Changing a minibinder against a colicin D immunity protein

The target is a bacterial colicin D immunity protein domain-containing protein.

Target sequence: MTKREQLYYLLEAFKRGEYDIPTFCEAYQDVFYPDIPYDELTHSELAVFDALGEVVARFSPHEDDFKACPGFYRTAKEIEAAIQKASSDLSKQS

Starting minibinder: MKKLYELFRRLFLALPKFRKKASPEEREETKELIKPAVEIFEEIEELKKEGELSEEKMEEVFEEYLEKDDFGEKVPKFLRRMKKKNKEKKEKQQ

Modelled complex:
């Protein structure tokens, strides 16, 4: 299964309710990093997945993270919104 | 510049990823690394946004932070802990 296929699978699996936010974030980072799949993705696909990856990386379930670095960390609600935006952006590219 | 930027993103994302599931002891031990790491990330991303990012500029940012903090002494300790945790994860999955 290519990284491109895994990224789309994760988006669809999240939509189906198969992943909670912390698990999605971990799985997404494991696929997209460290070896970003530049050769498998179009420029517009890469822009979407890279933007989502930055948001996902900033997810934290810990309140002390938000206190230590105000404005950097992202909540579960923000991750969910970013996933929905990424799915929407990808559907518009066809 | 692509290799250096990719290496930067790999190292930057490893710390918050490790801390998401870390024990209270591990979170306390890495607490001093997270704020400088976030500051480096934000500075590099701002340079990229402004079109000013280069290999020389990235090296200047890293050198500045290595000189100001105990960052260079604590990063190897963090990497050893992350490597050990990943090894334990693989053993559980067998």
């Amino acid at each position: 299964m290519t990284k491109r296929e895994q990224l789309y699978y994760l988006l669809e699996a999240f939509k189906r309710g198969e992943y909670d936010i912390p698990t999605f974030c971990e799985a997404y980072q494991d696929v997209f990093y460290p070896d970003i799949p530049y050769d498998e993705l179009t420029h517009s696909e890469l822009a979407v997945f890279d933007a989502l990856g930055e948001v996902v990386a900033r997810f934290s379930p810990h309140e002390d993270d938000f206190k230590a670095c105000p404005g950097f960390y992202r909540t579960a609600k923000e991750i969910e919104a970013a996933i929905q935006k990424a799915s929407s952006d990808l559907s518009k590219q066809s | 510049m692509k290799k250096l930027y990719e290496l930067f993103r790999r190292l930057f994302l490893a710390l918050p990823k490790f801390r998401k599931k870390a024990s209270p002891e591990e979170r306390e031990e890495t607490k001093e690394l997270i704020k400088p790491a976030v500051e480096i990330f934000e500075e590099i991303e701002e340079l990229k946004k402004e079109g000013e990012l280069s290999e020389e500029k990235m090296e200047e940012v890293f050198e500045e932070y290595l000189e100001k903090d105990d960052f260079g002494e604590k990063v190897p300790k963090f990497l050893r802990r992350m490597k050990k945790k990943n090894k334990e994860k693989k053993e559980k999955q067998q």

Every structure and effect here comes from computer prediction, and none has been confirmed by experiment.

What does E6R do in the binder's first helix? The starting design has no reliable placement on the target, so E6 has no known partners.

Prediction: The candidate is expected to bind about as well as the start. Reversing this charge leaves the placement uncertain, and the start remains the working design.

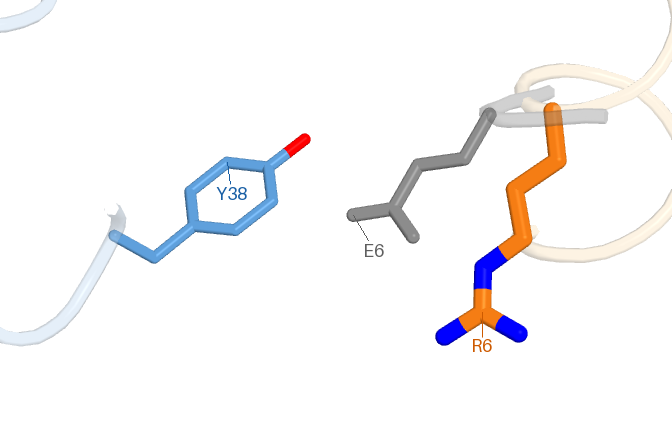
E6R near target Y38, with the old side chain in gray, the new one in orange and target residues in blue. Each close-up shows one of several predicted models, with close polar atoms joined by dashes; the text follows the consensus of the predictions, so the two can differ.

How about K20Y+E45T, which replaces charged residues in the first and second helices? Neither has a partner we can assign.

Prediction: A weaker binder is expected. There is still no dependable pose, so contacts cannot explain the drop.

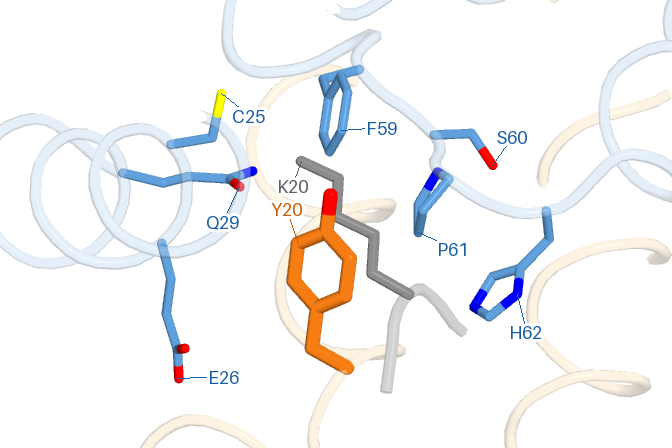
K20Y with target E26, Q29, F59 and H62.

What happens with E6Q+K20R? Both positions lie in the first helix, again without established contacts.

Prediction: This is expected to be a stronger binder, and it becomes the working design. A definite pose appears. Binder R20 hydrogen-bonds to target Q29 and the backbone of A57 and F59, and rests against F59 and P61, while its own backbone bonds to H62. Q6 has no lasting contact. Arginine's branched tip can donate hydrogen bonds in more directions than lysine's, which may help, although the two changes are not tested apart.

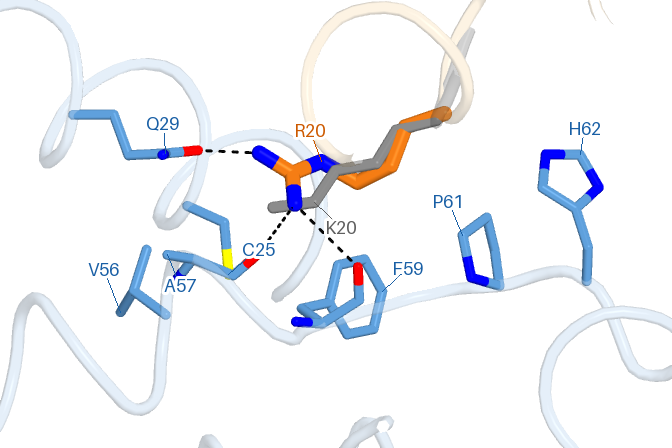
K20R with target Q29, A57, F59, P61 and H62.

Does P24E+F41Y matter in the second helix? Binder P24 has no consistent partner, while F41 lies against target R58 and F72.

Prediction: Expected binding is essentially unchanged, so neither change is kept. E24 stays out of contact. Y41 hydrogen-bonds to target E54 but gives up the packing, perhaps an even trade.

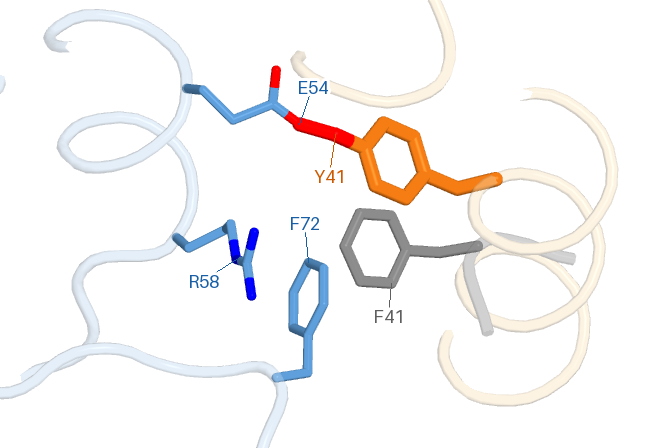
F41Y with target E54, R58 and F72.

What about R20Y+R27L? Binder R20 holds the network around target Q29 and F59. R27, in the second helix, packs and hydrogen-bonds with target H62 and forms salt bridges to D64 and D65.

Prediction: The result is expected to be a far weaker binder, and its placement becomes uncertain. Both changes remove a positive charge, and leucine cannot pair with aspartates, so either could be responsible.

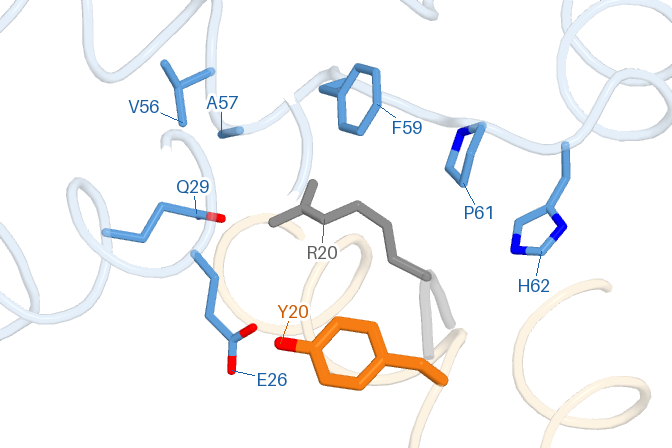
R20Y laid onto the earlier design's pose, with target E26, Q29, F59 and H62.

How does F12Y+K21E+R27Y fare? In the first helix, binder F12 nestles against target A57, R58 and F72, and K21 pairs with target E26. R27 engages the target's H62, D64 and D65.

Prediction: Much weaker binding is expected, with no trustworthy pose. E21 could repel target E26, and Y27 has no charge to offer the aspartates, but the three effects cannot be separated.

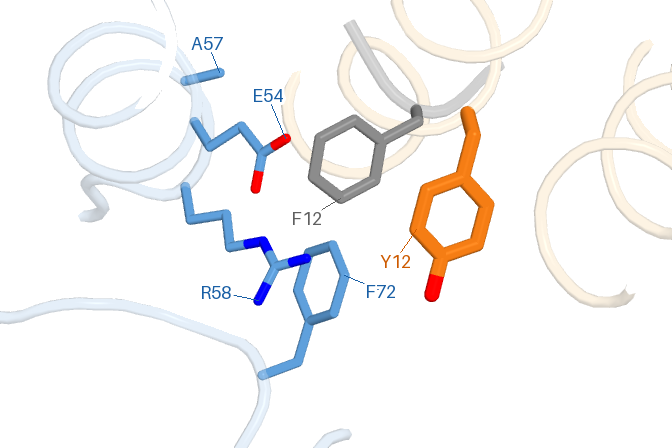
F12Y with target E54, A57, R58 and F72.

What does R20F do alone? The binder's arginine both packs against target F59 and P61 and hydrogen-bonds to Q29 and nearby backbone.

Prediction: We expect a far weaker binder, and the model no longer settles on a pose. Phenylalanine offers a surface for packing but no side-chain hydrogen bonds, suggesting that this site needs arginine's polar tip.

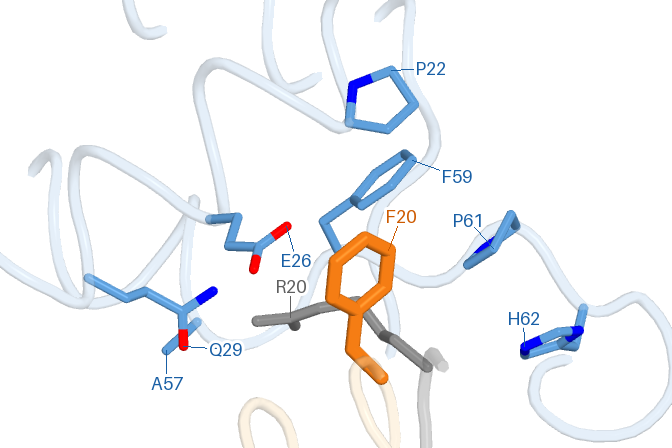
R20F with target E26, Q29, F59 and P61.

What follows from F12D+K17N+I34M? Binder F12 sits against target A57, R58 and F72, K17 forms a salt bridge with target D30, and I34 in the second helix just grazes target Y73.

Prediction: This candidate is expected to be a weaker binder. Its pose is unclear. Putting a charge on a packing surface or removing D30's partner could each be costly, and M34's role is unknown.

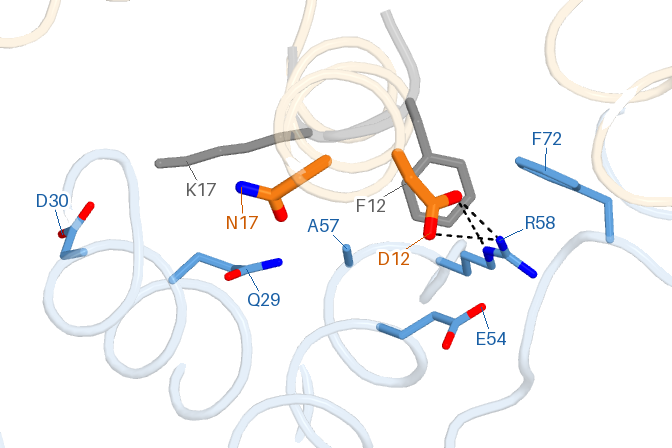
F12D and K17N with target Q29, D30, A57, R58 and F72.

And F41I? The binder's phenylalanine here leans on target R58 and F72.

Prediction: A weaker binder is expected, with no secure placement. Isoleucine is also hydrophobic, but shorter and branched. A flat ring probably fits better against the target's arginine and phenylalanine.

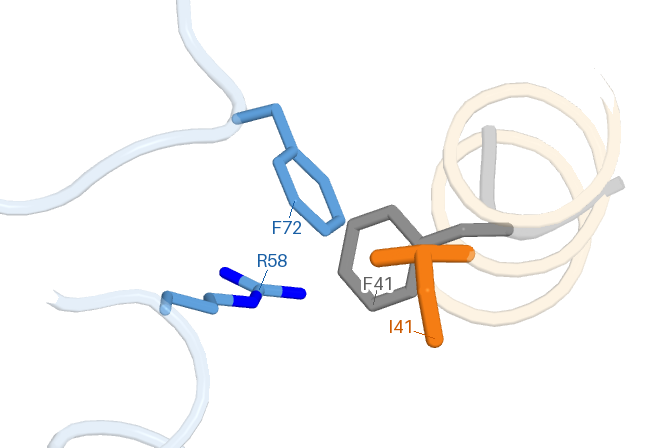
F41I with target R58 and F72.

What comes of R27K+F41K? Binder R27 meets target H62, D64 and D65, while F41 covers target R58 and F72.

Prediction: Binding is expected to be much weaker, and the pose is in doubt. K27 retains the charge but lacks arginine's broad tip, while K41 replaces a ring with a charge that target R58 could repel. Either may contribute.

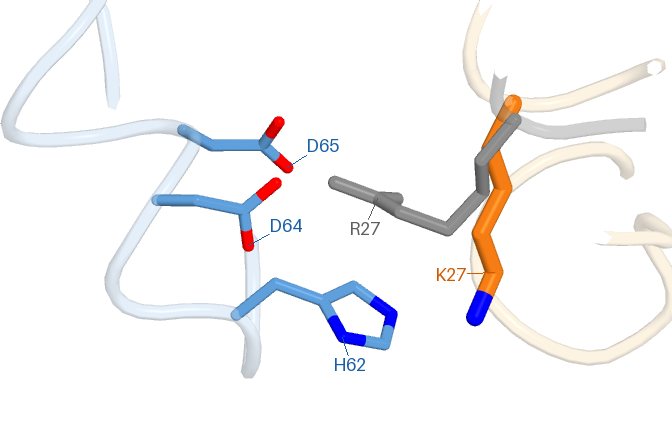
R27K laid onto the earlier design's pose, with target H62, D64 and D65.

How does the first helix respond to F12Y+R19P? Binder F12 packs against target A57, R58 and F72, and R19 pairs with target D65.

Prediction: The pair is expected to give a far weaker binder, without a clear pose. Proline removes the salt bridge and may bend the helix just before R20. The effect of Y12's added hydroxyl cannot be singled out.

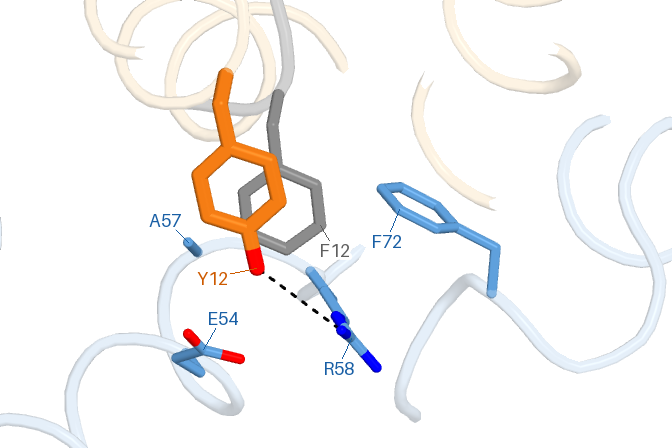
F12Y with target E54, A57, R58 and F72.

What about F12P by itself? It replaces the binder's ring beside target A57, R58 and F72.

Prediction: Little difference in binding is expected, and the working design keeps F12. P12 only brushes target F72, but binder L13 now packs against target A57, and binder K48 pairs with target D50. These contacts may compensate, so the ring seems dispensable here.

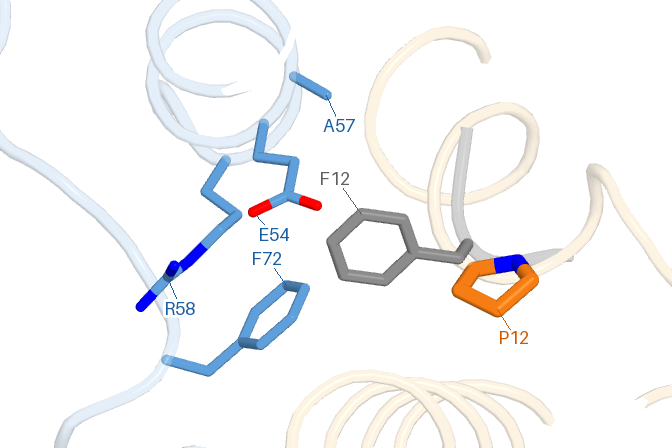
F12P with target E54, A57, R58 and F72.

What does R20M do? Binder R20 lies along target F59 and P61, hydrogen-bonding to Q29 and the target backbone.

Prediction: The candidate is expected to be a weaker binder, and its position is unresolved. Methionine is long and flexible but cannot donate those hydrogen bonds. As with phenylalanine, hydrophobic contact alone seems insufficient.

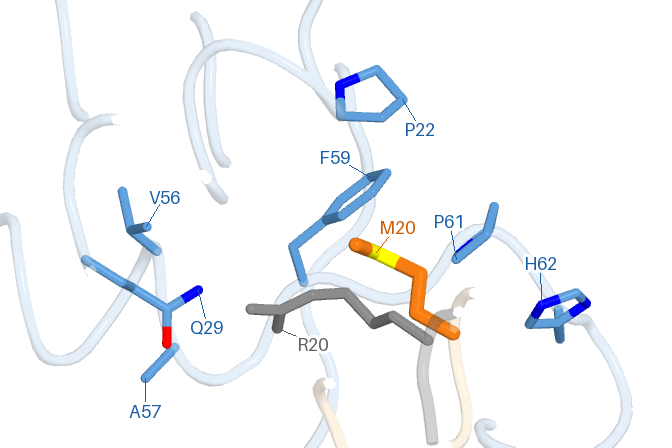
R20M with target Q29, A57, F59 and P61.

How about K17R+I34V? Binder K17 pairs with target D30, and I34 makes only light contact with target Y73.

Prediction: A stronger binder is expected, and both changes enter the working design. R17 forms salt bridges with target E26 and D30, hydrogen-bonds to E26's backbone and packs against E26 and Q29. Binder R20 adds a salt bridge to E26 and a bond to target V56's backbone. V34 skims target C69 and Y73. Arginine plausibly spans this acidic patch better than lysine, though V34 may also contribute.

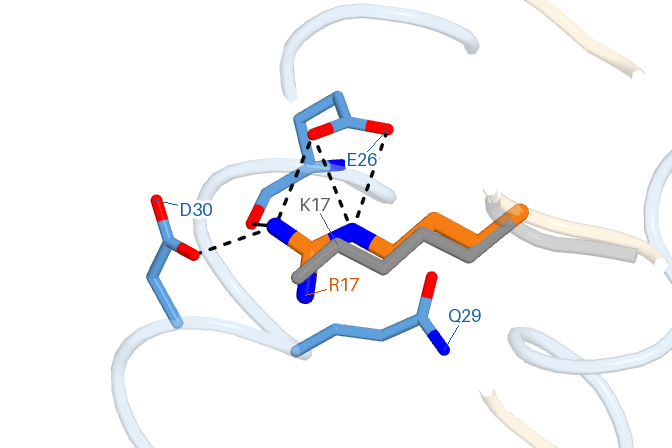
K17R with target E26, Q29 and D30.

What happens with F12Y+R20T? Binder F12 contacts target A57, R58 and F72, and R20's network now includes target E26 and V56.

Prediction: This one is expected to be a much weaker binder, with no firm pose. Threonine is probably too short to reach R20's partners, and it is uncharged. Y12 again comes with another change, leaving its own effect unknown.

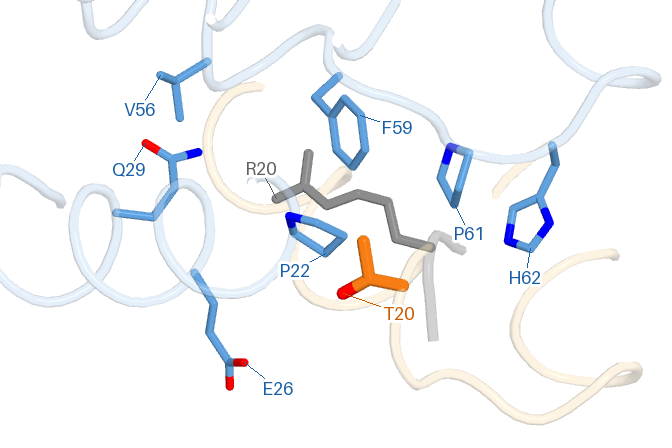
R20T with target E26, Q29, F59 and P61.

What does E42F do in the second helix? The binder's glutamate has no persistent contact with the target.

Prediction: It is expected to make a stronger binder, and F42 joins the working design. The new ring packs against target F72, which binder F12 and F41 also touch. Extending this aromatic cluster likely buries more hydrophobic surface.

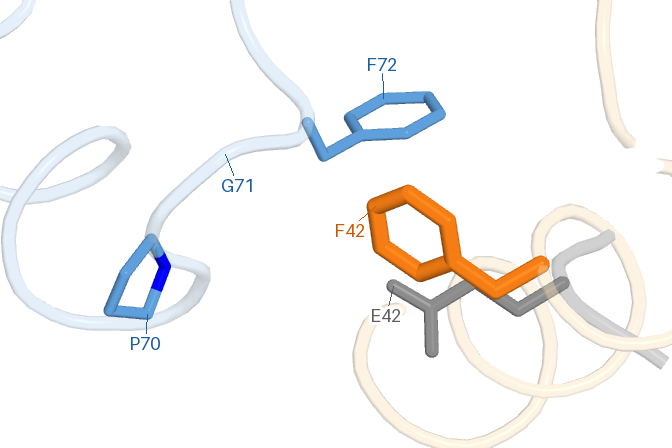
E42F with target P70, G71 and F72.

How does V34Q+F41Y+P76K fare? Binder V34 lightly touches target C69 and Y73, F41 rests on target R58 and F72, and P76 in the fourth helix has no regular partner.

Prediction: Stronger binding is expected, and all three changes are carried forward. Q34 hydrogen-bonds to target D65 and Y73 and packs against C69 and Y73. Y41 keeps the ring packing and adds a hydrogen bond to R58, while K76 makes no lasting contact. Binder F42 also reaches target G71, and a like-charge encounter between binder E45 and target E54 disappears. Combining packing with hydrogen bonds may explain the gain, but no single change can claim it, and F41Y brought no gain when paired with P24E.

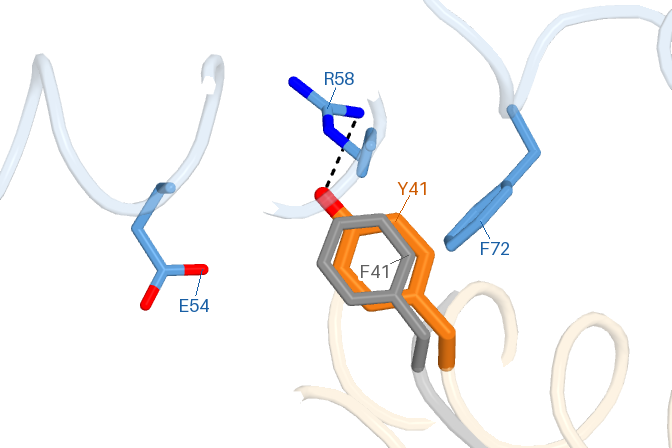
F41Y with target E54, R58 and F72.

What about K35Q+I40M in the second helix? Binder K35 just reaches target A68, and I40 has no stable contact.

Prediction: We expect a weaker binder, so the working design stands. Q35 still grazes A68 and M40 stays off the interface, but binder Q34 loses its hydrogen bond to target D65. That indirect loss may matter, though the contacts do not show what causes it.

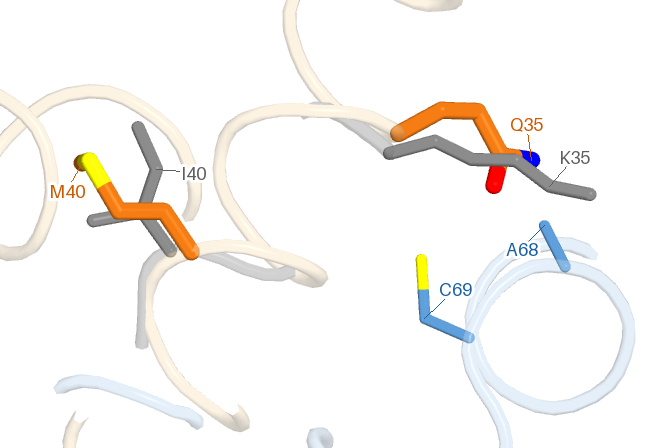
K35Q and I40M with target A68 and C69.

The best design overall carries E6Q+K17R+K20R+I34Q+F41Y+E42F+P76K relative to the start. It is expected to be a far stronger binder, and its modelled interface is well defined.

Final minibinder: MKKLYQLFRRLFLALPRFRRKASPEEREETKELQKPAVEIYFEIEELKKEGELSEEKMEEVFEEYLEKDDFGEKVKKFLRRMKKKNKEKKEKQQ

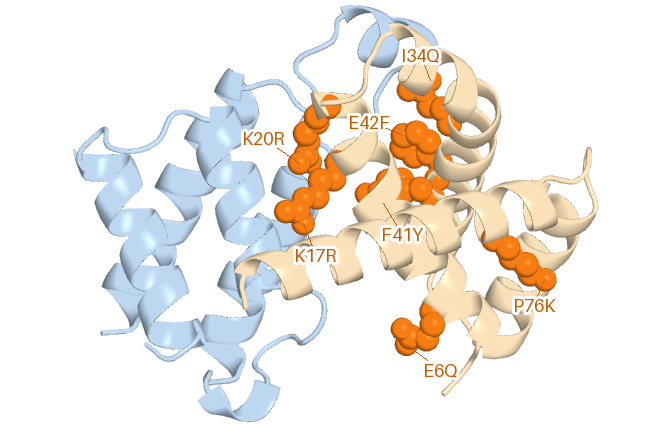
The final complex, with the target in pale blue, the binder in pale orange and side chains that differ from the start as orange spheres.

The predictions favor arginines facing this target's acidic patches. The clearest case is binder R20, which combines a salt bridge to target E26, hydrogen bonds to Q29 and the backbone of V56, A57 and F59, and packing on F59 and P61. Binder R17 serves target E26 and D30, while R19 pairs with target D65 and R27 with D64 and D65. Binder R9 and K89 add salt bridges to target E54 and D30 respectively, though neither is varied.

Around target F72, the predictions favor aromatic rings at binder positions 41 and 42, alongside V38 and the more replaceable F12. Binder L13 covers target Y33. At position 34, the favored design has a glutamine that both packs and hydrogen-bonds near target Y73.

The changes to avoid, by these predictions, are hydrophobic replacements for binder R20 and a non-aromatic residue at 41. Every candidate that replaces R17's predecessor with a neutral residue, or removes R19 or R27, is also expected to bind more weakly, although always with other changes present.